# Interface edits in a minibinder against an antibiotic biosynthesis monooxygenase

Target, an antibiotic biosynthesis monooxygenase from Gammaproteobacteria: MLTIMATLKVKPEYLSEYLLLAKELTRETFGKRKGCLAYSFLQQRDNPTQFVLYEQWDSQDTLNHHIQWLIEKLGPAKPDGFLPQKLMDMYQDGHVNYYRVME

Starting design, a 93-residue minibinder: GRTLVVSSNAGSLEEVAALLEKEFPGLSAKEIFKKAREELKKRFPDDMVQSLPFKYKNAKGQTVYKVQFLLIYKDKDSDEDDVENLDVTITDN

Co-folded model of the target and the binder:
């Protein structure tokens, strides 16, 4: 199982497009994609360009299949990345942290 | 000039960090990031390697090239996958 929180800073000029995309991705992923246990975009209340994407996937394979679906939907990744470049172009900065669920 | 910062959260990645620091003066940003990815894949061939590249201008107007590398592997003693992180940042004047 993979538990992910990605901190993401969206370029201001892309904010409106990003909000629409985030809603679409949520609708198409949570409760729809195989192995998806959680999928939520969280916008910081007092910093509108700052987001967290919270995800859980039951395996590396289901996460990888979701990433390939993103590529089919949004276009190719660059050789030095793994997410669609169209999506990566909306971000000014980011960092992905993986978490252990405490029992 | 240029500044390299490499950080890792695991001992298994410290040798890669040291290699990048040694080779940095002779390589471009693209070459350092390519070297990092190649070393991770060579040393950890059974693990998933992800890379997240970013490019931006900081508050001082300097160009920053940043790649977060993630090494994702299945822990044989756990149902949860484990993740190690290598952050590579180059700042240009």
């Amino acid at each position: 199982m993979l538990t992910i929180m990605a901190t993401l800073k969206v370029k201001p000029e892309y904010l409106s497009e990003y909000l629409l995309l985030a809603k679409e991705l949520t609708r198409e992923t949570f409760g729809k994609r195989k192995g998806c246990l959680a999928y939520s975009f969280l916008q910081q209340r007092d910093n509108p360009t700052q987001f967290v994407l919270y995800e859980q996937w039951d395996s590396q394979d289901t996460l990888n299949h979701h990433i390939q679906w993103l590529i089919e939907k949004l276009g190719p990744a660059k050789p030095d990345g793994f997410l669609p470049q169209k999506l990566m172009d909306m971000y000014q900065d980011g960092h992905v942290n993986y978490y252990r669920v405490m029992e | 000039g240029r500044t390299l910062v490499v950080s890792s959260n695991a001992g298994s990645l410290e040798e890669v960090a040291a290699l990048l620091e040694k080779e940095f003066p002779g390589l471009s940003a693209k070459e350092i990031f390519k070297k990092a990815r190649e070393e991770l894949k060579k040393r950890f061939p059974d693990d998933m390697v992800q890379s997240l590249p970013f490019k931006y201008k900081n508050a001082k107007g300097q160009t920053v090239y940043k790649v977060q590398f993630l090494l994702i592997y299945k822990d044989k003693d756990s149902d949860e996958d484990d993740v190690e992180n290598l952050d590579v940042t180059i700042t240009d004047n």

The site combined a target strand running from Gln92 to Tyr98, a hydrophobic patch around Phe82, Met88 and Val96, a loop carrying Asp80, and a helix carrying Gln60. The binder met it with strands 2 to 4 and helix 2. All structures and binding outcomes here came from prediction, and none was measured. Each mutant was made from and compared with the reference, the best design up to that point, and its edits were kept only if it became the new reference.

## The target helix and neighboring loop

With V5T/Q50W/S51A, predicted binding went up. Binder Gln50 had rested against target Phe82 and hydrogen-bonded to Tyr98. The larger Trp50 gave up that bond but reached from target Phe82 to Leu63 and Ile67, plausibly burying more nonpolar surface. S51A removed a hydrogen bond to the backbone of target Asp80, while binder Arg37 gained a salt bridge to that residue. Binder position 5 lay outside the interface. This mutant became the reference.

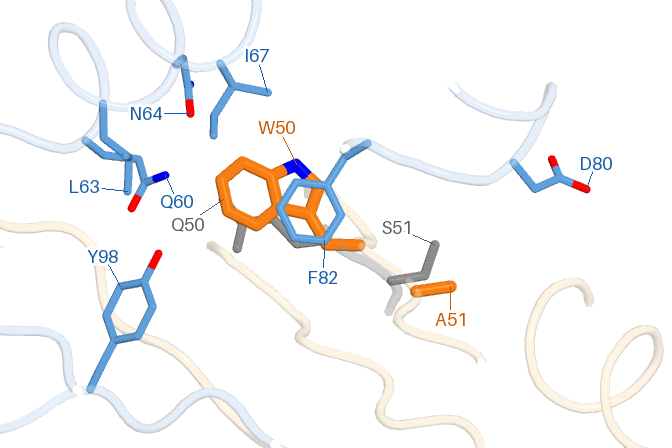
Q50W and S51A (old side chains gray, new ones orange) with target residues in blue, including Leu63, Ile67, Asp80 and Phe82. The close-ups each come from a single predicted structure, whose polar contacts are dashed; only those that persist from model to model count as bonds in the text.

Our model suggested that S8Y/E21K/M48Q/T89I enhanced recognition of the target. Of these binder positions, only 48 met the target: methionine had grazed target Asn64, whereas the glutamine amide hydrogen-bonded to it. Binder Arg37 and Asp81 also gained bonds to the backbones of target Asp80 and Gln60, respectively. The polar pairing may have helped, although it was not isolated. All four edits were carried forward.

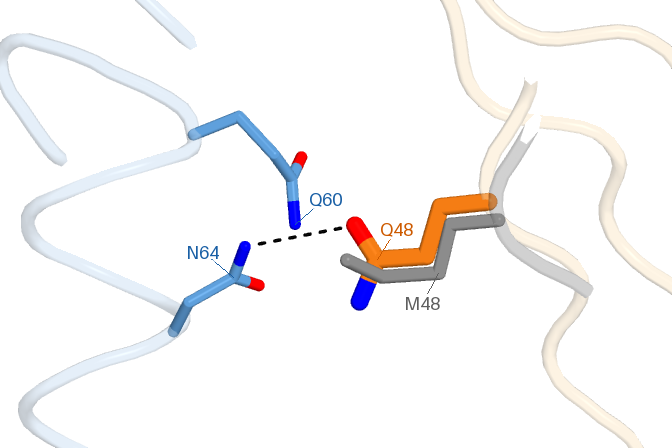
M48Q beside target Gln60 and Asn64.

The predicted effect of W50L/K66R/D87E on binding was strongly detrimental. Binder Leu50 still touched target Phe82 but fell short of Leu63, and D87E gave up a hydrogen bond to target His95. K66R preserved the lysine's interactions with target Asp93 and Gly94, making the other edits the likelier causes.

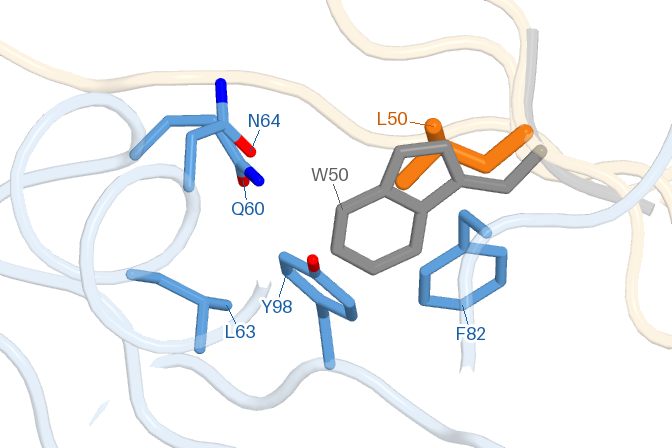
W50L near target Leu63, Phe82 and Tyr98.

## The target strand and hydrophobic patch

For this binder, K66L/I72G/N85D was predicted to hinder binding severely. The mutant could not be placed reliably on the target, so its contacts were unknown. In the reference, binder Lys66 formed a salt bridge with target Asp93 and bonded to the Gly94 backbone, neither of which a leucine side chain can do. I72G removed a side chain that lay against target Gln60, and N85D added a charge near target His95.

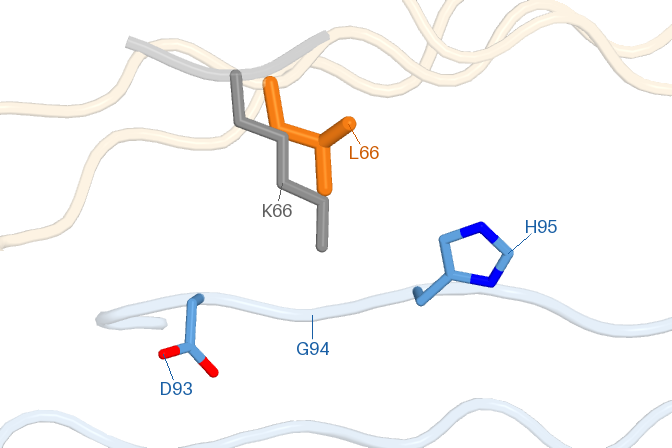
K66L with target Asp93, Gly94 and His95.

With A51K/Q68M/V83T, computed binding fell sharply. Binder Gln68 had hydrogen-bonded to target His95 and the Val96 backbone. Methionine lay against both but lacked the amide needed for those bonds. Binder Lys51 settled against target Asp80, whose backbone lost its bond to binder Arg37, while V83T kept contact with target Tyr98. The lost polar interactions were a plausible cause.

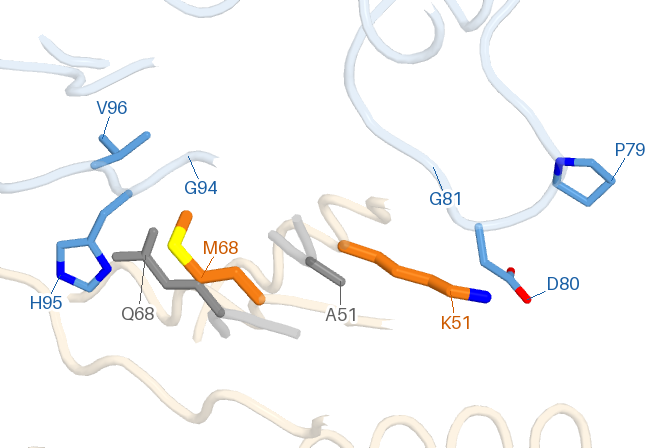
Q68M and A51K with target Asp80, His95 and Val96.

Modelling suggested that L52F/K66F/Q68H greatly impaired recognition. Binder Phe52 kept the leucine's contacts with target Phe82, Met88 and Val96 and added Leu83. Binder His68 retained the bond to the target Val96 backbone but not that to His95. K66F replaced the salt bridge and backbone bond with simple packing against target Asp93 and His95. The extra aromatic contact apparently did not make up for the polar losses.

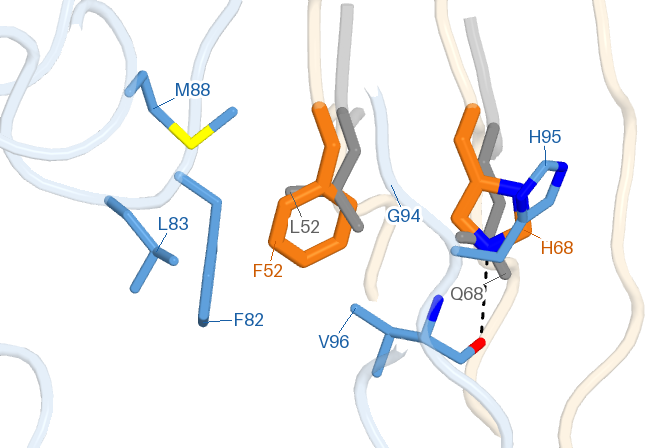
L52F and Q68H among target Phe82, Leu83, Met88, His95 and Val96.

The modelled effect of R37N/L52M/F54M was highly unfavorable. The shorter binder Asn37 scarcely reached target Asp80 and lost the backbone bond. Both methionines kept their predecessors' partners, which for binder position 54 were target Met88, Tyr91, Asp93 and Gly94. Flexible methionine may have fitted less snugly, but the contacts did not show this.

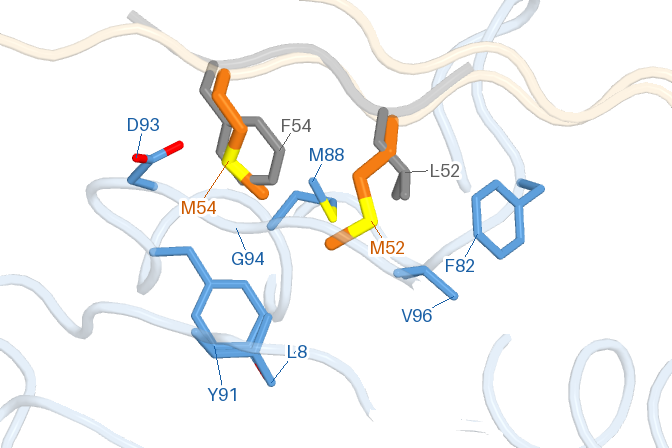
F54M and L52M against target Phe82, Met88, Tyr91 and Val96.

## The helix face and the length of the strand

W50M/Y56R/K66Q/D81H was expected to hinder binding greatly. Like leucine, methionine at binder position 50 touched target Phe82 but missed Leu63. Binder Gln66 lost the lysine's salt bridge and backbone bond, and D81H removed the bond to the target Gln60 backbone. A new salt bridge from binder Arg56 to target Asp93 did not rescue the combination.

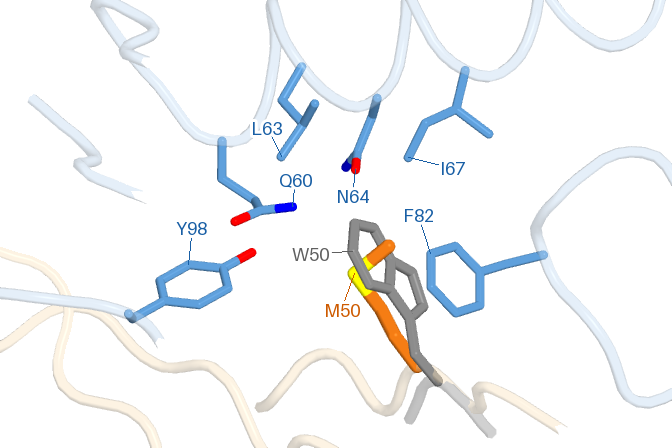
W50M near target Leu63, Ile67 and Phe82.

With R37Y/K55R/L70D, predicted binding dropped steeply. Binder Tyr37 no longer held target Asp80, and K55R stayed at the margin near target Gln92. L70D exchanged nonpolar contact with target Val96 for a hydrogen bond and packing with Tyr98. Stripping water from a carboxylate beside a hydrophobic patch may have cost more than the bond returned.

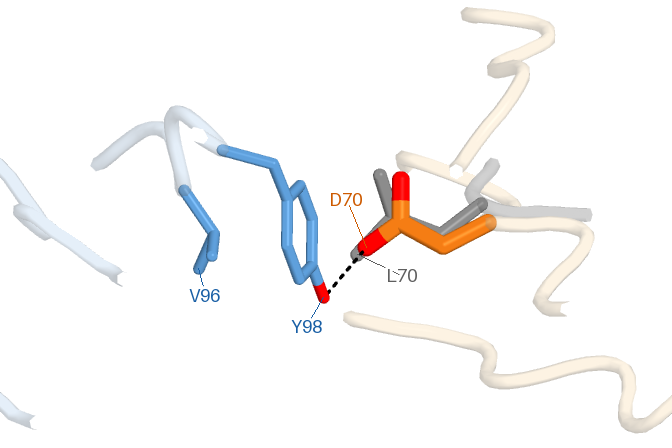
L70D beside target Val96 and Tyr98.

Our model indicated that Y56F/Q68R/L70Q severely weakened recognition. No dependable arrangement of the complex emerged, leaving the cause uncertain. The edits removed a hydroxyl near target Gln92 and Asp93, replaced the amide bonded to the Val96 backbone with a longer, charged group, and made a nonpolar neighbor of Val96 polar.

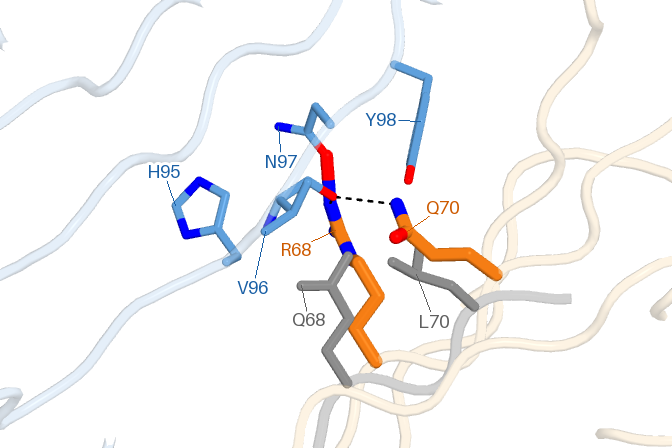
Q68R and L70Q along target His95 to Tyr98.

The computed effect of L52F/K57H/Q68M was markedly detrimental. Binder Phe52 gained target Leu83 but left Val96, and K57H ended a faint contact with target Gln92. Binder Met68 again packed without hydrogen bonding, and binder Asp87 lost its bond to target His95, suggesting a looser hold on the strand.

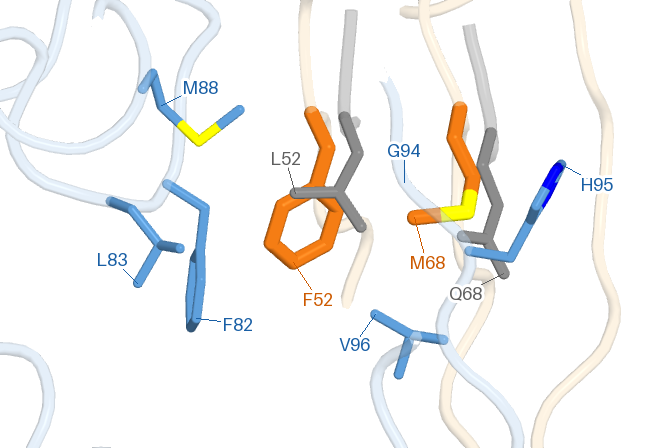
L52F and Q68M with target Leu83, Met88, His95 and Val96.

For this binder, L52M/Y56R/K66G was predicted to be a major hindrance to binding. Glycine left binder position 66 without a lasting contact, while binder Met52 shifted from target Val96 to Gly94 and binder Phe54 lost target Met88 and Gly94. Binder Arg56 again paired with target Asp93, so that charge pair alone appeared insufficient.

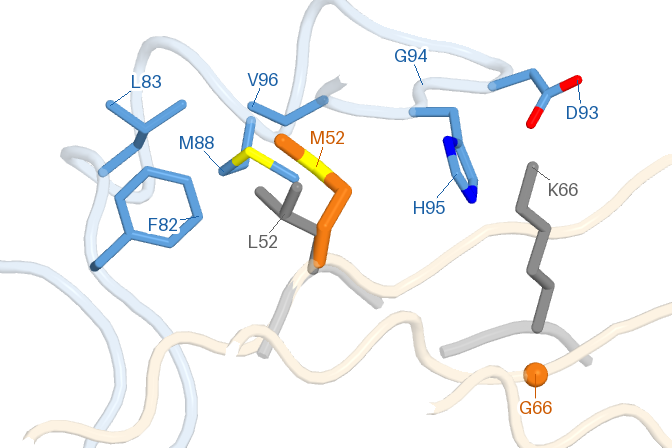
L52M and K66G near target Met88, Asp93, Gly94 and Val96.

## The Asp80 loop and the strand around Gln92

With R37Q/W50M/Q68F, modelled binding went far down. Binder Gln37 touched target Asp80 without bonding to it, and binder Met50 again missed target Leu63. Binder Phe68 covered target His95 and Val96, but its ring could not replace the amide's hydrogen bonds. Each edit removed an interaction, so none could be singled out.

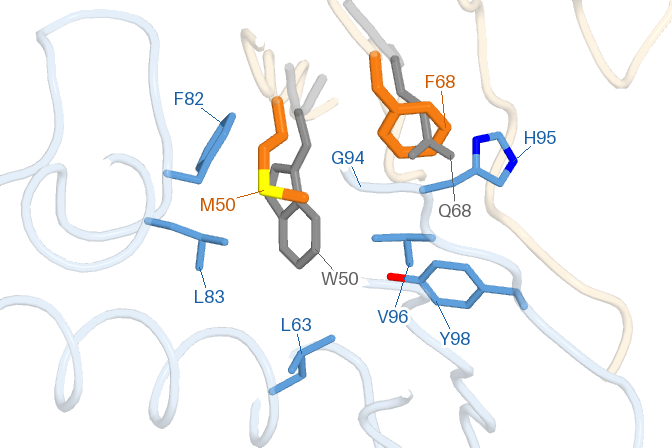
W50M and Q68F with target Leu63, Phe82, His95 and Val96.

The model suggested that R37Q/K55A/K57G strongly hindered recognition. Here binder Gln37 kept the bond to the target Asp80 backbone, and the replaced lysines had only brushed target Gln92. Binder Asp81 lost target Leu2, but the contacts hardly explained so large a decline. Reduced positive charge, or a glycine loosening binder strand 2, may have contributed.

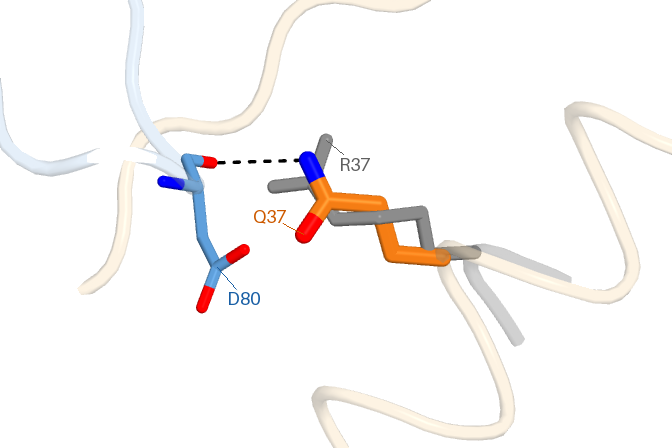
R37Q beside target Asp80.

The predicted effect of R37T/F54Y/K57I was detrimental, though less so than for the previous mutant. Binder Tyr54 kept the phenylalanine's partners, and K57I remained marginal at target Gln92. The clearest loss was at target Asp80, which the short binder Thr37 did not engage.

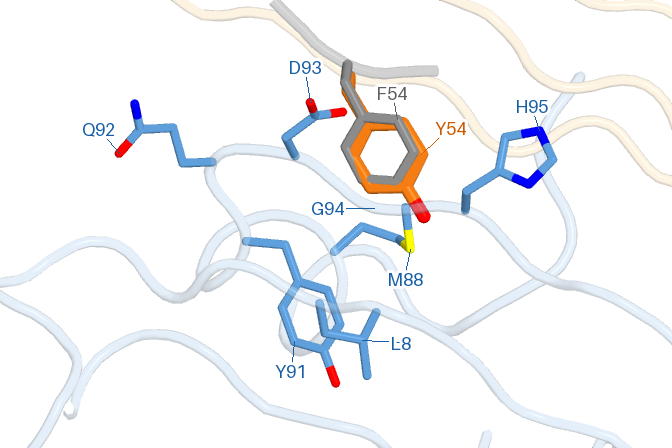
F54Y among target Met88, Tyr91, Asp93 and Gly94.

F54Y/K55R/Q68F was computed to hinder binding substantially. Binder Tyr54 added contact with target Gln92, while binder Arg55 only skimmed the surface. Q68F again removed the hydrogen bonds to the target strand, and binder Leu52 moved from target Phe82 and Val96 to Leu83. Because the previous mutant carried F54Y with a smaller penalty, Q68F was the likelier source of the difference.

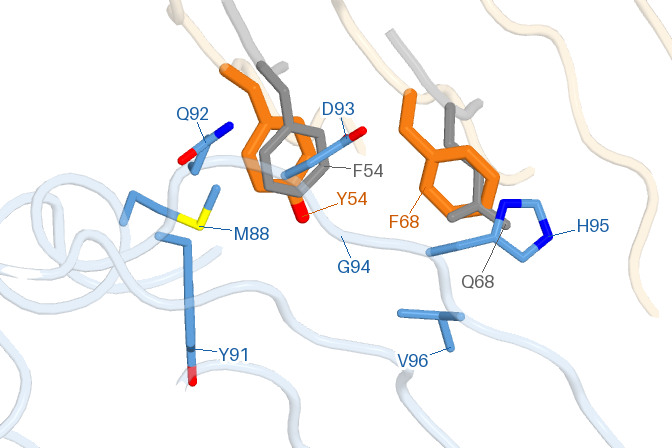
F54Y and Q68F along target Tyr91 to Val96.

## The binder sheet and its margins

With A51G/L52V/K55M/L70D, predicted binding declined sharply. The smaller binder Val52 kept target Val96 but lost Phe82 and Met88, and L70D again traded target Val96 for Tyr98. Binder Gly51 gained a main-chain hydrogen bond with target Phe82, and K55M stayed peripheral. The new bonds probably could not offset thinner coverage of the hydrophobic patch.

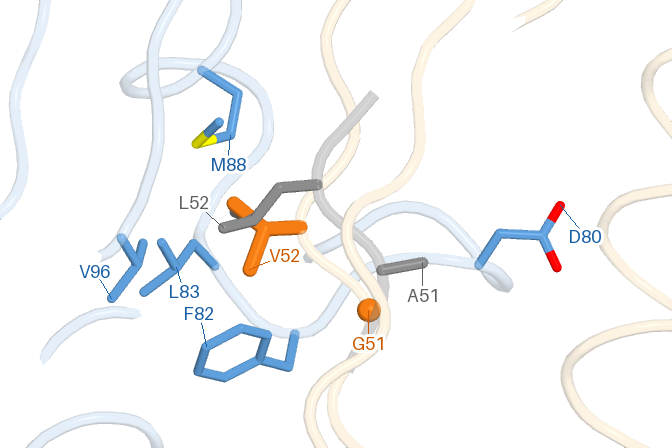
L52V and A51G near target Phe82, Met88 and Val96.

Our model suggested that S7N/V67A/S78T enhanced recognition. None of these binder positions made a persistent target contact before or after editing, although binder Phe54 gained contact with target Gln92. An indirect adjustment of the sheet was possible, but the contacts did not establish a cause. The edits were retained.

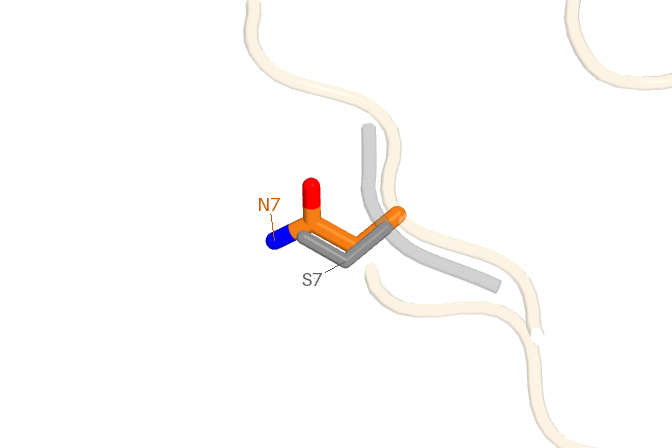
S7N on the binder, with no target residue near enough to be drawn.

## The whole interface

The best design combined V5T/Q50W/S51A, S8Y/E21K/M48Q/T89I and S7N/V67A/S78T. It had a confidently modelled interface and was predicted to bind far better than the starting design.

Its sequence: GRTLTVNYNAGSLEEVAALLKKEFPGLSAKEIFKKAREELKKRFPDDQVWALPFKYKNAKGQTVYKAQFLLIYKDKDTDEDDVENLDVIITDN

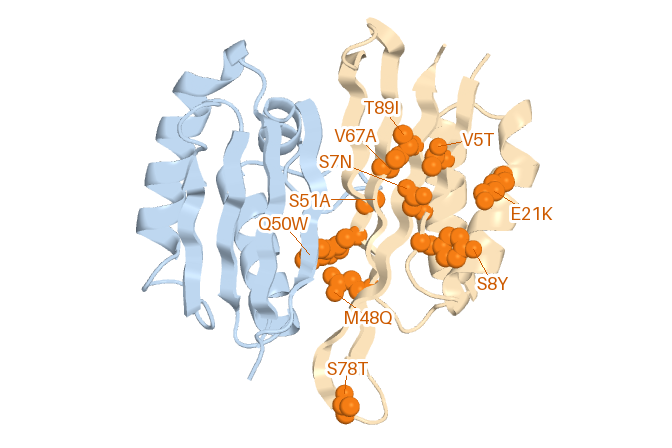
The final complex, with the target pale blue, the binder pale orange and side chains that differ from the start as orange spheres.

The predictions favored a hydrophobic row on binder strand 2. This called for a large aromatic, Trp50, spanning target Leu63, Ile67 and Phe82; a medium aliphatic, Leu52, on target Phe82, Met88 and Val96; and a flat ring, Phe54, against target Met88 and Tyr91. Nearby, binder Leu70 supplied nonpolar cover for target Val96, and binder Tyr56 lay on target Gln92 and Asp93.

Around that row, they favored polar side chains able to reach specific partners, often in the target backbone. Binder Lys66 paired with target Asp93 and Gly94, binder Gln68 with target Val96, and binder Arg37 with target Pro79 and Asp80. Binder Gln48, Asp81 and Asp87 bonded to target Asn64, Gln60 and His95, respectively.

They disfavored combinations that shrank binder positions 50 or 52, removed hydrogen bonding at 66 or 68, made 70 polar, or replaced Arg37, even when new contacts formed elsewhere. Because the edits always came in groups, these preferences for single positions remained inferences.